# Changing a nanobody against an NPCBM/NEW2 domain-containing protein

The target is an NPCBM/NEW2 domain-containing protein from Streptomyces.

Target sequence: MNSRSSVEIALNRQCTTFSAWAGVDGLSLFTDGAVRFSVYADGQRLWQSGALGYEDPAVAVQVSLAGRKSLRLVVEQAGPGRLPTLASWADAVISCR

Starting nanobody: QVQLVETGGGLVQAGGSLRLSCAASGNTSGITRYGWYRQAPGKQRELVAAIDIDGSITYADSVQGRFTISRDNAKNAVYLQMNSLTPEDTAVYFCNAQRRLSPSYKVRIEYWGQGTQVTVSS

Predicted starting complex, target first:
Amino acid sequence: MNSRSSVEIALNRQCTTFSAWAGVDGLSLFTDGAVRFSVYADGQRLWQSGALGYEDPAVAVQVSLAGRKSLRLVVEQAGPGRLPTLASWADAVISCR
Amino acid sequence: QVQLVETGGGLVQAGGSLRLSCAASGNTSGITRYGWYRQAPGKQRELVAAIDIDGSITYADSVQGRFTISRDNAKNAVYLQMNSLTPEDTAVYFCNAQRRLSPSYKVRIEYWGQGTQVTVSS
């Protein structure tokens, strides 16, 4: 059973790129949870991280959004357990025309 | 959707002045920051000046004291007054605007203008 959070953002075909750093906040030092980050556009998965814990370096993501109507950013637990780690998208930017 | 249009570029002698204007149109509610960037041939785009909605202003070290960013909320316009220009200021100048999508996710949306050429002759 996975804990999952997501946000969906309307793009209206007006945007070109999404970029961010995906990672687990260092304040999670005393948790052993892992998370997985995913980027979807119009229901299609464009990018997905591996399982990331607090000791893993943040992973850069950059994907094209050209022609896309919506963006969905997903963070979910990647393993057993219920407690979420402190995970976030850092420096997340959608560039639009 | 936000559209940004820069005007005011041109050719000017060293020591001269120019004032750049950026008009924002479309859904401009929620914009939290305007900025001016520049890009010289073969170089990376760099921040020149930015003004946040709370009035905080940032300048690149190379333009501090010579350039002034300002904003007219009624006109949805941002200006860059450029004084004491040198040939090193020659570049395409771009207007940038940023909107925070959601406080909870810290995702920003940014918009770029097409740019206006500034050429400073010696």

All structures and binding outcomes here are computed predictions, not measurements.

## Step 1: I109V

I109, in the binder's CDR3 loop (numbered sequentially, not by an antibody scheme), rests on target I94 and C96. Valine shortens it by one carbon. The variant's predicted affinity for the target is maintained.

V109 reaches the same residues, so the extra carbon appears dispensable. Only improvements are carried forward, and the starting design remains the parent.

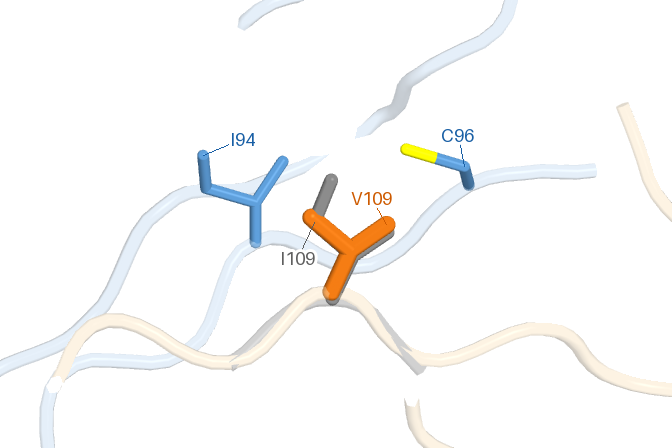
I109V beside target I94 and C96, with the old side chain gray, the new one orange and target residues blue. In every panel, a dashed line is a polar contact in that particular model; the description keeps to bonds found in a majority of the models.

## Step 2: R108Y and Y111G

Binder R108 forms backbone-to-backbone hydrogen bonds with target A92 and I94, while Y111 lies against target C96. Changing them to tyrosine and glycine leaves the binder's modelled hold about as it was.

Y108 keeps those bonds, which need no particular side chain. G111 only grazes C96, and binder Y105 loses a hydrogen bond to the backbone of target S6.

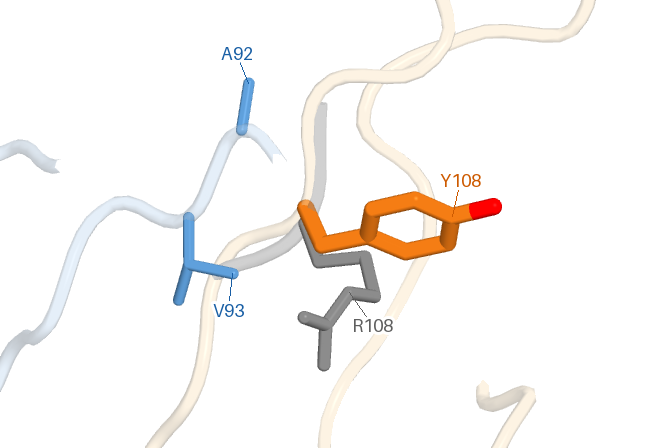
R108Y beside target A92 and V93.

## Step 3: V107I

Binder V107 sits against target A92 and I94, and isoleucine extends it by one carbon. V107I is predicted to strengthen binding, and the variant becomes the parent.

I107 keeps both contacts and reaches target L73. Fuller packing of this nonpolar patch probably outweighs the loss of the hydrogen bond from binder Y105 to target S6.

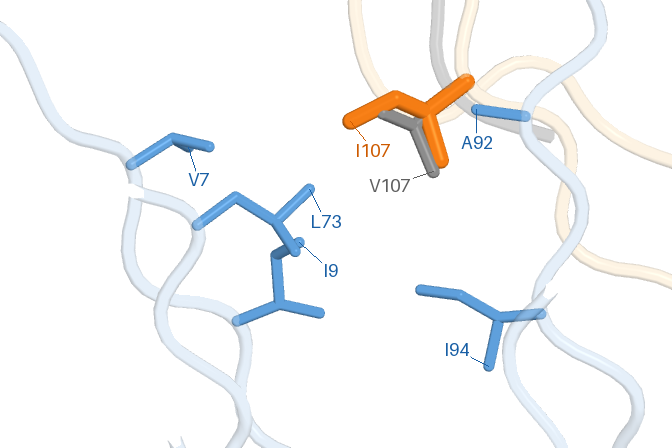
V107I among target V7, I9, L73, A92 and I94.

## Step 4: Y105L and I107Y

Leucine replaces binder Y105, which touches target V7, and tyrosine replaces I107 against target L73, A92 and I94. In the model, the variant seems to bind far less strongly than the parent.

No reliable bound arrangement emerges. Tyrosine may be too bulky for the patch that isoleucine fits, though the two changes are not separated.

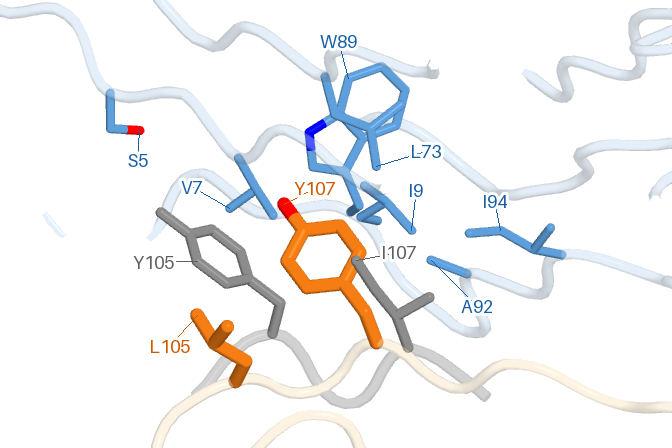
I107Y and Y105L near target V7, L73, A92 and I94.

## Step 5: L101R and Y105L

Binder L101, a CDR3 residue lying on target I9, becomes arginine, and Y105, on target V7, again becomes leucine. Predicted affinity decreases.

Both contacts survive, so they do not explain the loss. A charge beside nonpolar I9 or the missing aromatic ring could be responsible.

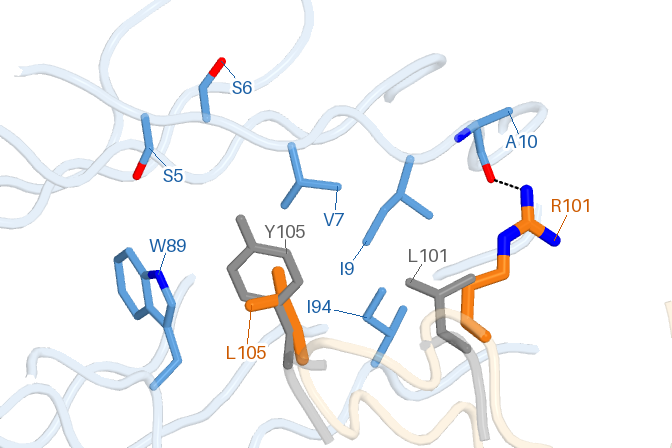
Y105L and L101R near target V7, I9 and W89.

## Step 6: I109L and E110N

Binder I109, against target I94 and C96, becomes leucine. Asparagine replaces E110, which touches target V93 and S95, hydrogen-bonds to S95 and pairs its backbone with I94 and C96. The changes leave the computed hold much looser.

L109 keeps its neighbours, and binder Q1 meets target Q14. N110 retains V93 and the backbone bonds but loses S95. Either its shorter, neutral side chain or leucine's different branching may be costly.

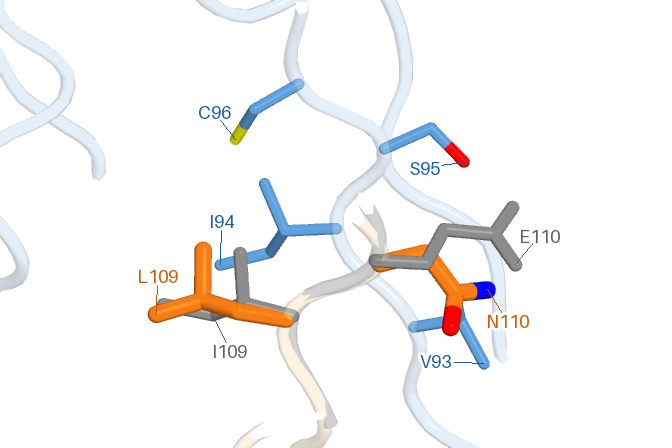
E110N and I109L along target V93, I94, S95 and C96.

## Step 7: E110N and Y111F

Binder E110, beside target V93 and S95, again becomes asparagine, while Y111, on target C96, gives up its hydroxyl. The pair weakens predicted binding.

F111 still meets C96 and binder I107 gains target I9, but N110 again loses S95. Its presence in both weakened variants casts suspicion on E110N without isolating it.

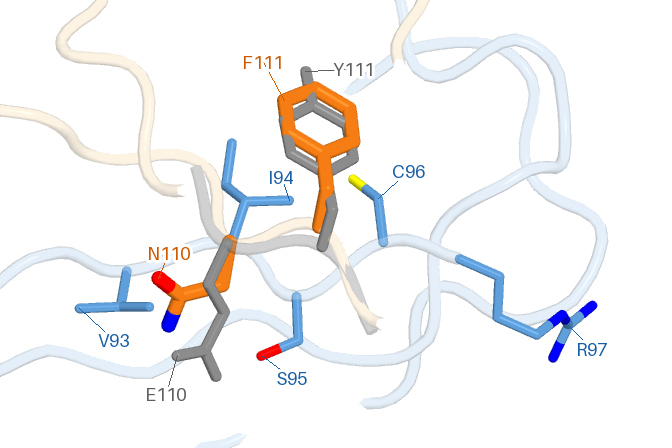
E110N and Y111F along target V93 through R97.

## Step 8: Y105V and K106L

Valine replaces binder Y105 on target V7, and leucine replaces K106, which only brushes target A92. The variant is expected to bind about as strongly as the parent.

V105 has no lasting contact, and L106 skims target W89 and A92. Binder I109 loses target I94, while binder Q1 and R108 gain target Q14 and V93 respectively, perhaps in compensation.

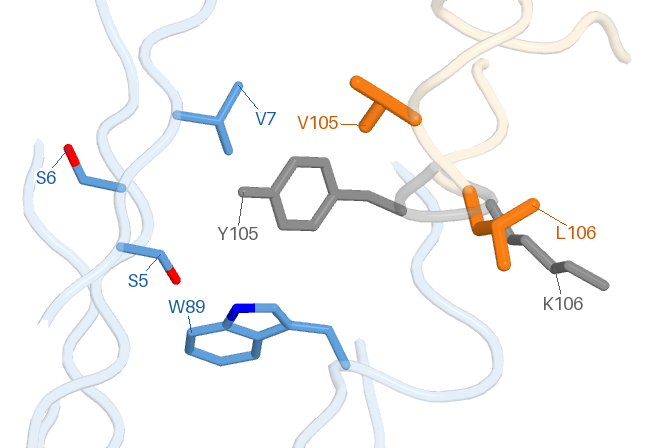
Y105V and K106L near target S5, S6, V7 and W89.

## Step 9: L101G and I109V

Glycine removes the side chain of binder L101 from target I9, and valine trims I109 against target I94 and C96. Computed affinity increases, and both changes enter the parent.

G101 scarcely reaches I9, which binder I107 now contacts. V109 keeps only I94, and binder E110 lets go of target S95. Since I109V alone is neutral in step 1, glycine is the likelier cause, perhaps by letting the loop settle differently.

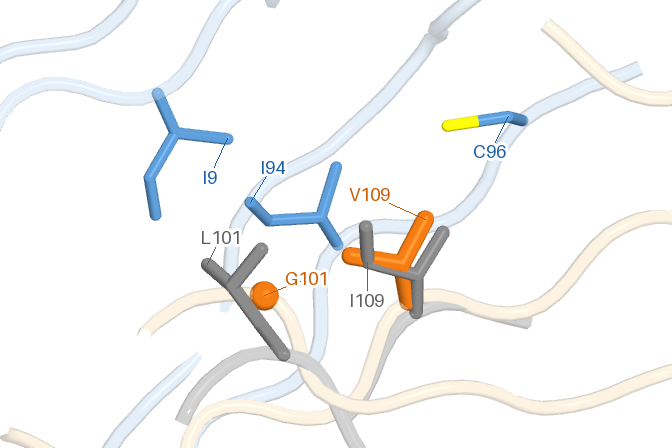
I109V and L101G beside target I9, I94 and C96.

## Step 10: I107W and R108F

Binder I107, now among target I9, L73, A92 and I94, becomes tryptophan. R108, paired by its backbone with A92 and I94, becomes phenylalanine. The changes leave the predicted hold far looser.

The binder cannot be placed with confidence. Because position 108 accepts a ring in step 2, crowding at 107 is the more plausible cause.

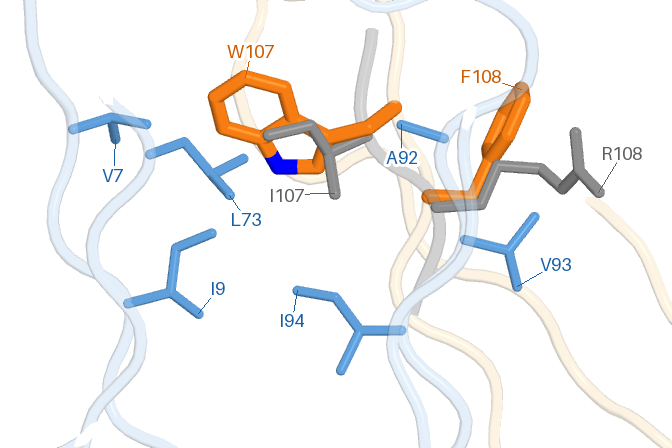
I107W and R108F near target I9, L73, A92 and I94.

## Step 11: G101L and Y111L

Leucines replace binder G101, barely in reach of target I9, and Y111, which in this parent touches target Q14 and C96. Together they weaken modelled binding.

L101 takes over I9 from binder I107, and L111 hardly meets C96, although binder V109 regains it. Binder Y105 loses target S5 and W89. Either change could have shifted the loop.

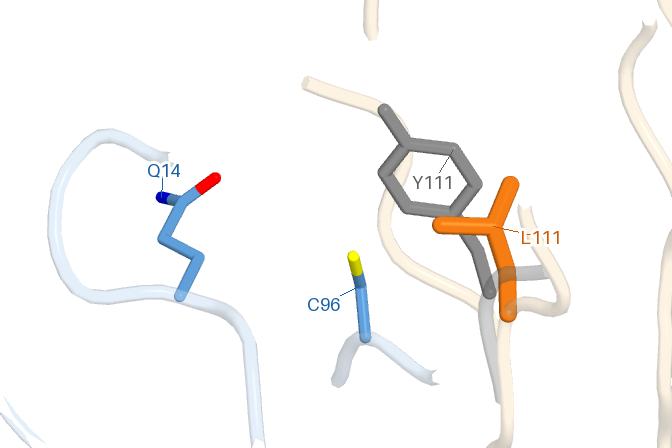
Y111L beside target Q14 and C96.

## Step 12: E110Q and Y111P

Binder E110, on target V93 and backbone-paired with I94 and C96, becomes glutamine. Y111, on target Q14 and C96, becomes proline. By prediction, the variant binds far less strongly than the parent.

The model yields no trustworthy complex. Proline restricts the backbone and lacks an amide hydrogen, so it may disrupt the adjacent strand pairing, though E110Q may also contribute.

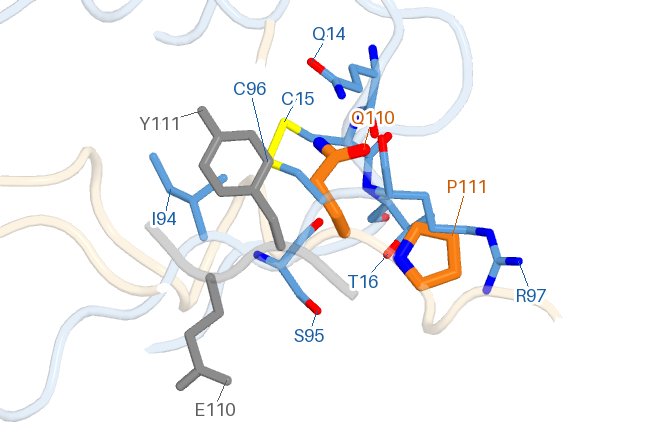
E110Q and Y111P laid onto the parent's pose, near target Q14, I94, S95 and C96.

## Step 13: G101L

Binder G101, at the fringe of target I9, returns to leucine with no accompanying change. Predicted affinity decreases.

L101 covers I9, and binder V109 and E110 recover target C96 and S95 respectively. However, binder Y105 loses its hydrogen bond to target S5, and I107 leaves target L73. This isolates a benefit of glycine in this parent, possibly through better seating of those two residues.

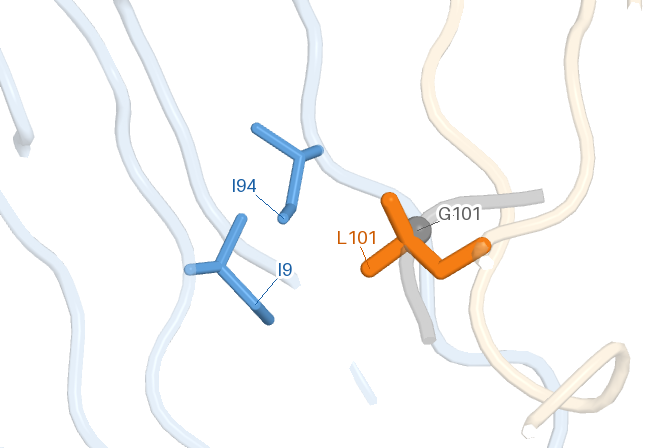
G101L beside target I9 and I94.

## Step 14: S104I and Y105W

Binder S104, without a stable target contact, becomes isoleucine. Tryptophan replaces Y105, which hydrogen-bonds to target S5 and touches V7 and W89. The pair strengthens predicted binding and is carried forward.

W105 spreads over target S5, S6, V7, L73, V75 and W89, whereas I104 only grazes S6. Binder S102 gains V7, and Q1 bonds to the backbone of target A10. The broad indole ring is a plausible source of the gain, but it is not tested alone.

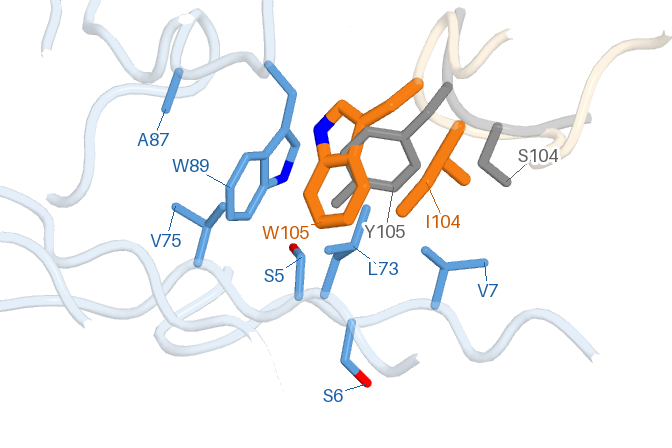
Y105W and S104I among target S5, S6, V7, L73, V75 and W89.

## Step 15: G101L and K106S

Binder G101, just touching target I9, becomes leucine, and K106, just touching target W89 and A92, becomes serine. The changes leave the modelled hold looser.

L101 lies on I9 and S106 skims A92. Contacts with target C96 and S95 return as in step 13, but binder S102 loses target V7, and Q1 loses target A10 and N12. Leucine may again be repositioning the loop.

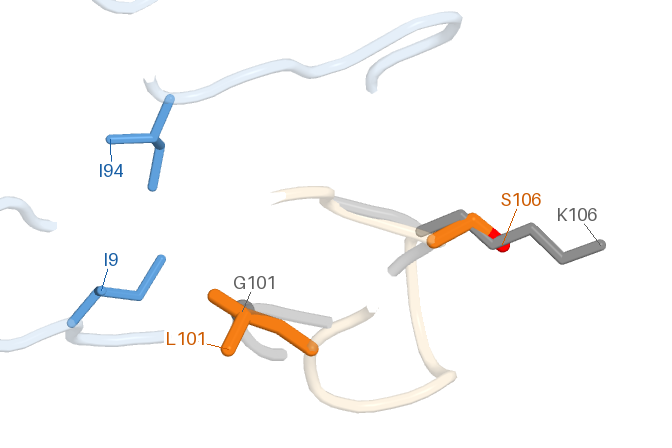
G101L and K106S with target I9 and I94.

## Step 16: G101L and P103T

Leucine again replaces binder G101 near target I9, while threonine replaces P103, which brushes target V7. In the model, the variant seems to bind about as strongly as the parent, which is retained.

L101 contacts I9, T103 settles on V7, and binder E110 regains target S95. Binder S102 loses V7, and Q1 its bond to target A10. Replacing the rigid proline may offset the cost of leucine.

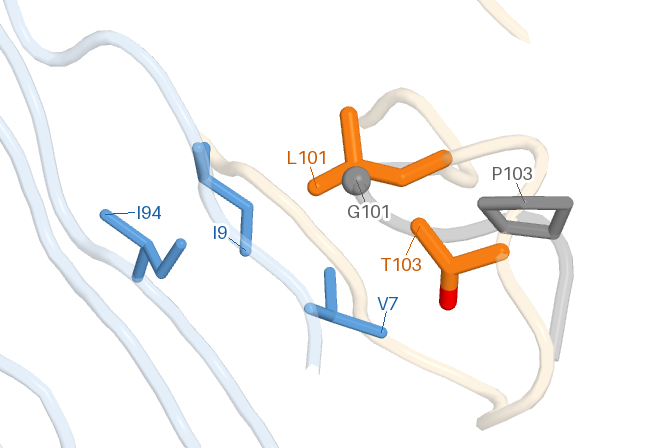
G101L and P103T beside target V7, I9 and I94.

## Step 17: S102F and E110Q

Binder S102, on target V7, becomes phenylalanine. E110, on target V93 and backbone-paired with I94 and C96, becomes glutamine. Computed affinity decreases sharply.

F102 moves to target I9, and binder Q1 loses target A10 and N12. Q110 keeps its contacts and even adds a hydrogen bond to target S95. Bulk at 102 or the lost charge at 110 could be to blame.

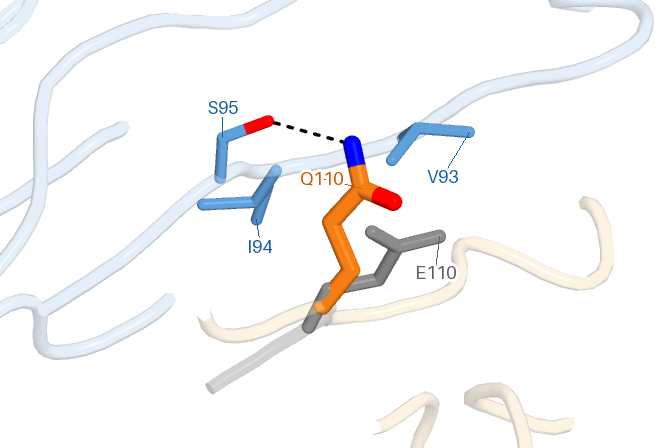
E110Q beside target V93, I94 and S95.

## Step 18: I107F and Y111N

Phenylalanine replaces binder I107 among target I9, L73, W89, A92 and I94, and asparagine replaces Y111 on target C96. The pair greatly loosens the predicted hold.

No dependable bound structure results. As with the other rings at 107, overfilling is a likely reason, although each comes with a second change.

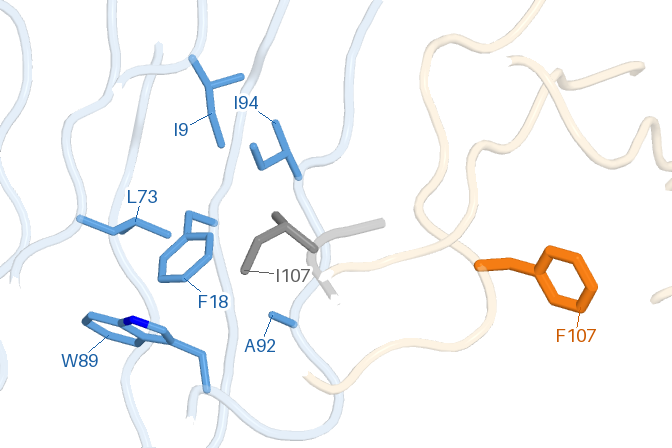
I107F laid onto the parent's pose, among target I9, F18, L73, W89, A92 and I94.

## The final design

The best design comes from step 14 and carries L101G, S104I, Y105W, V107I and I109V. Its interface is modelled with confidence, and it is predicted to bind far more strongly than the starting nanobody.

Final sequence: QVQLVETGGGLVQAGGSLRLSCAASGNTSGITRYGWYRQAPGKQRELVAAIDIDGSITYADSVQGRFTISRDNAKNAVYLQMNSLTPEDTAVYFCNAQRRGSPIWKIRVEYWGQGTQVTVSS

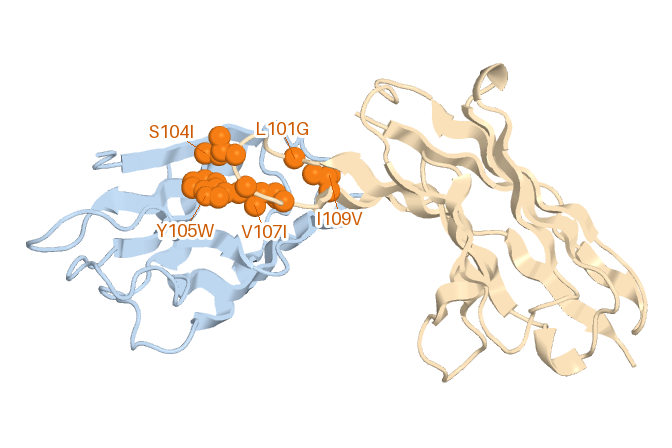
The final complex, with the target pale blue, the binder pale orange and side chains that differ from the start as orange spheres.

## What the target wants from a binder

The predictions favor a binder that pairs like a β-strand with target A92 through C96, using the backbones of R108, E110 and framework W112. Beside this pairing, they favor a broad aromatic side chain at binder 105, across target V7, L73, V75 and W89, and a branched aliphatic one at 107, where isoleucine does best.

Binder position 109 accepts valine or isoleucine against target I94. Glycine is preferred to leucine at 101, unless P103T accompanies the leucine. Glutamate is worth keeping at 110: every variant replacing it fares worse, although none isolates it and the bond to target S95 does not account for the pattern.

The predictions argue against aromatic rings at 107 and, more tentatively, against proline at 111 and bulk at 102, all on the evidence of paired changes.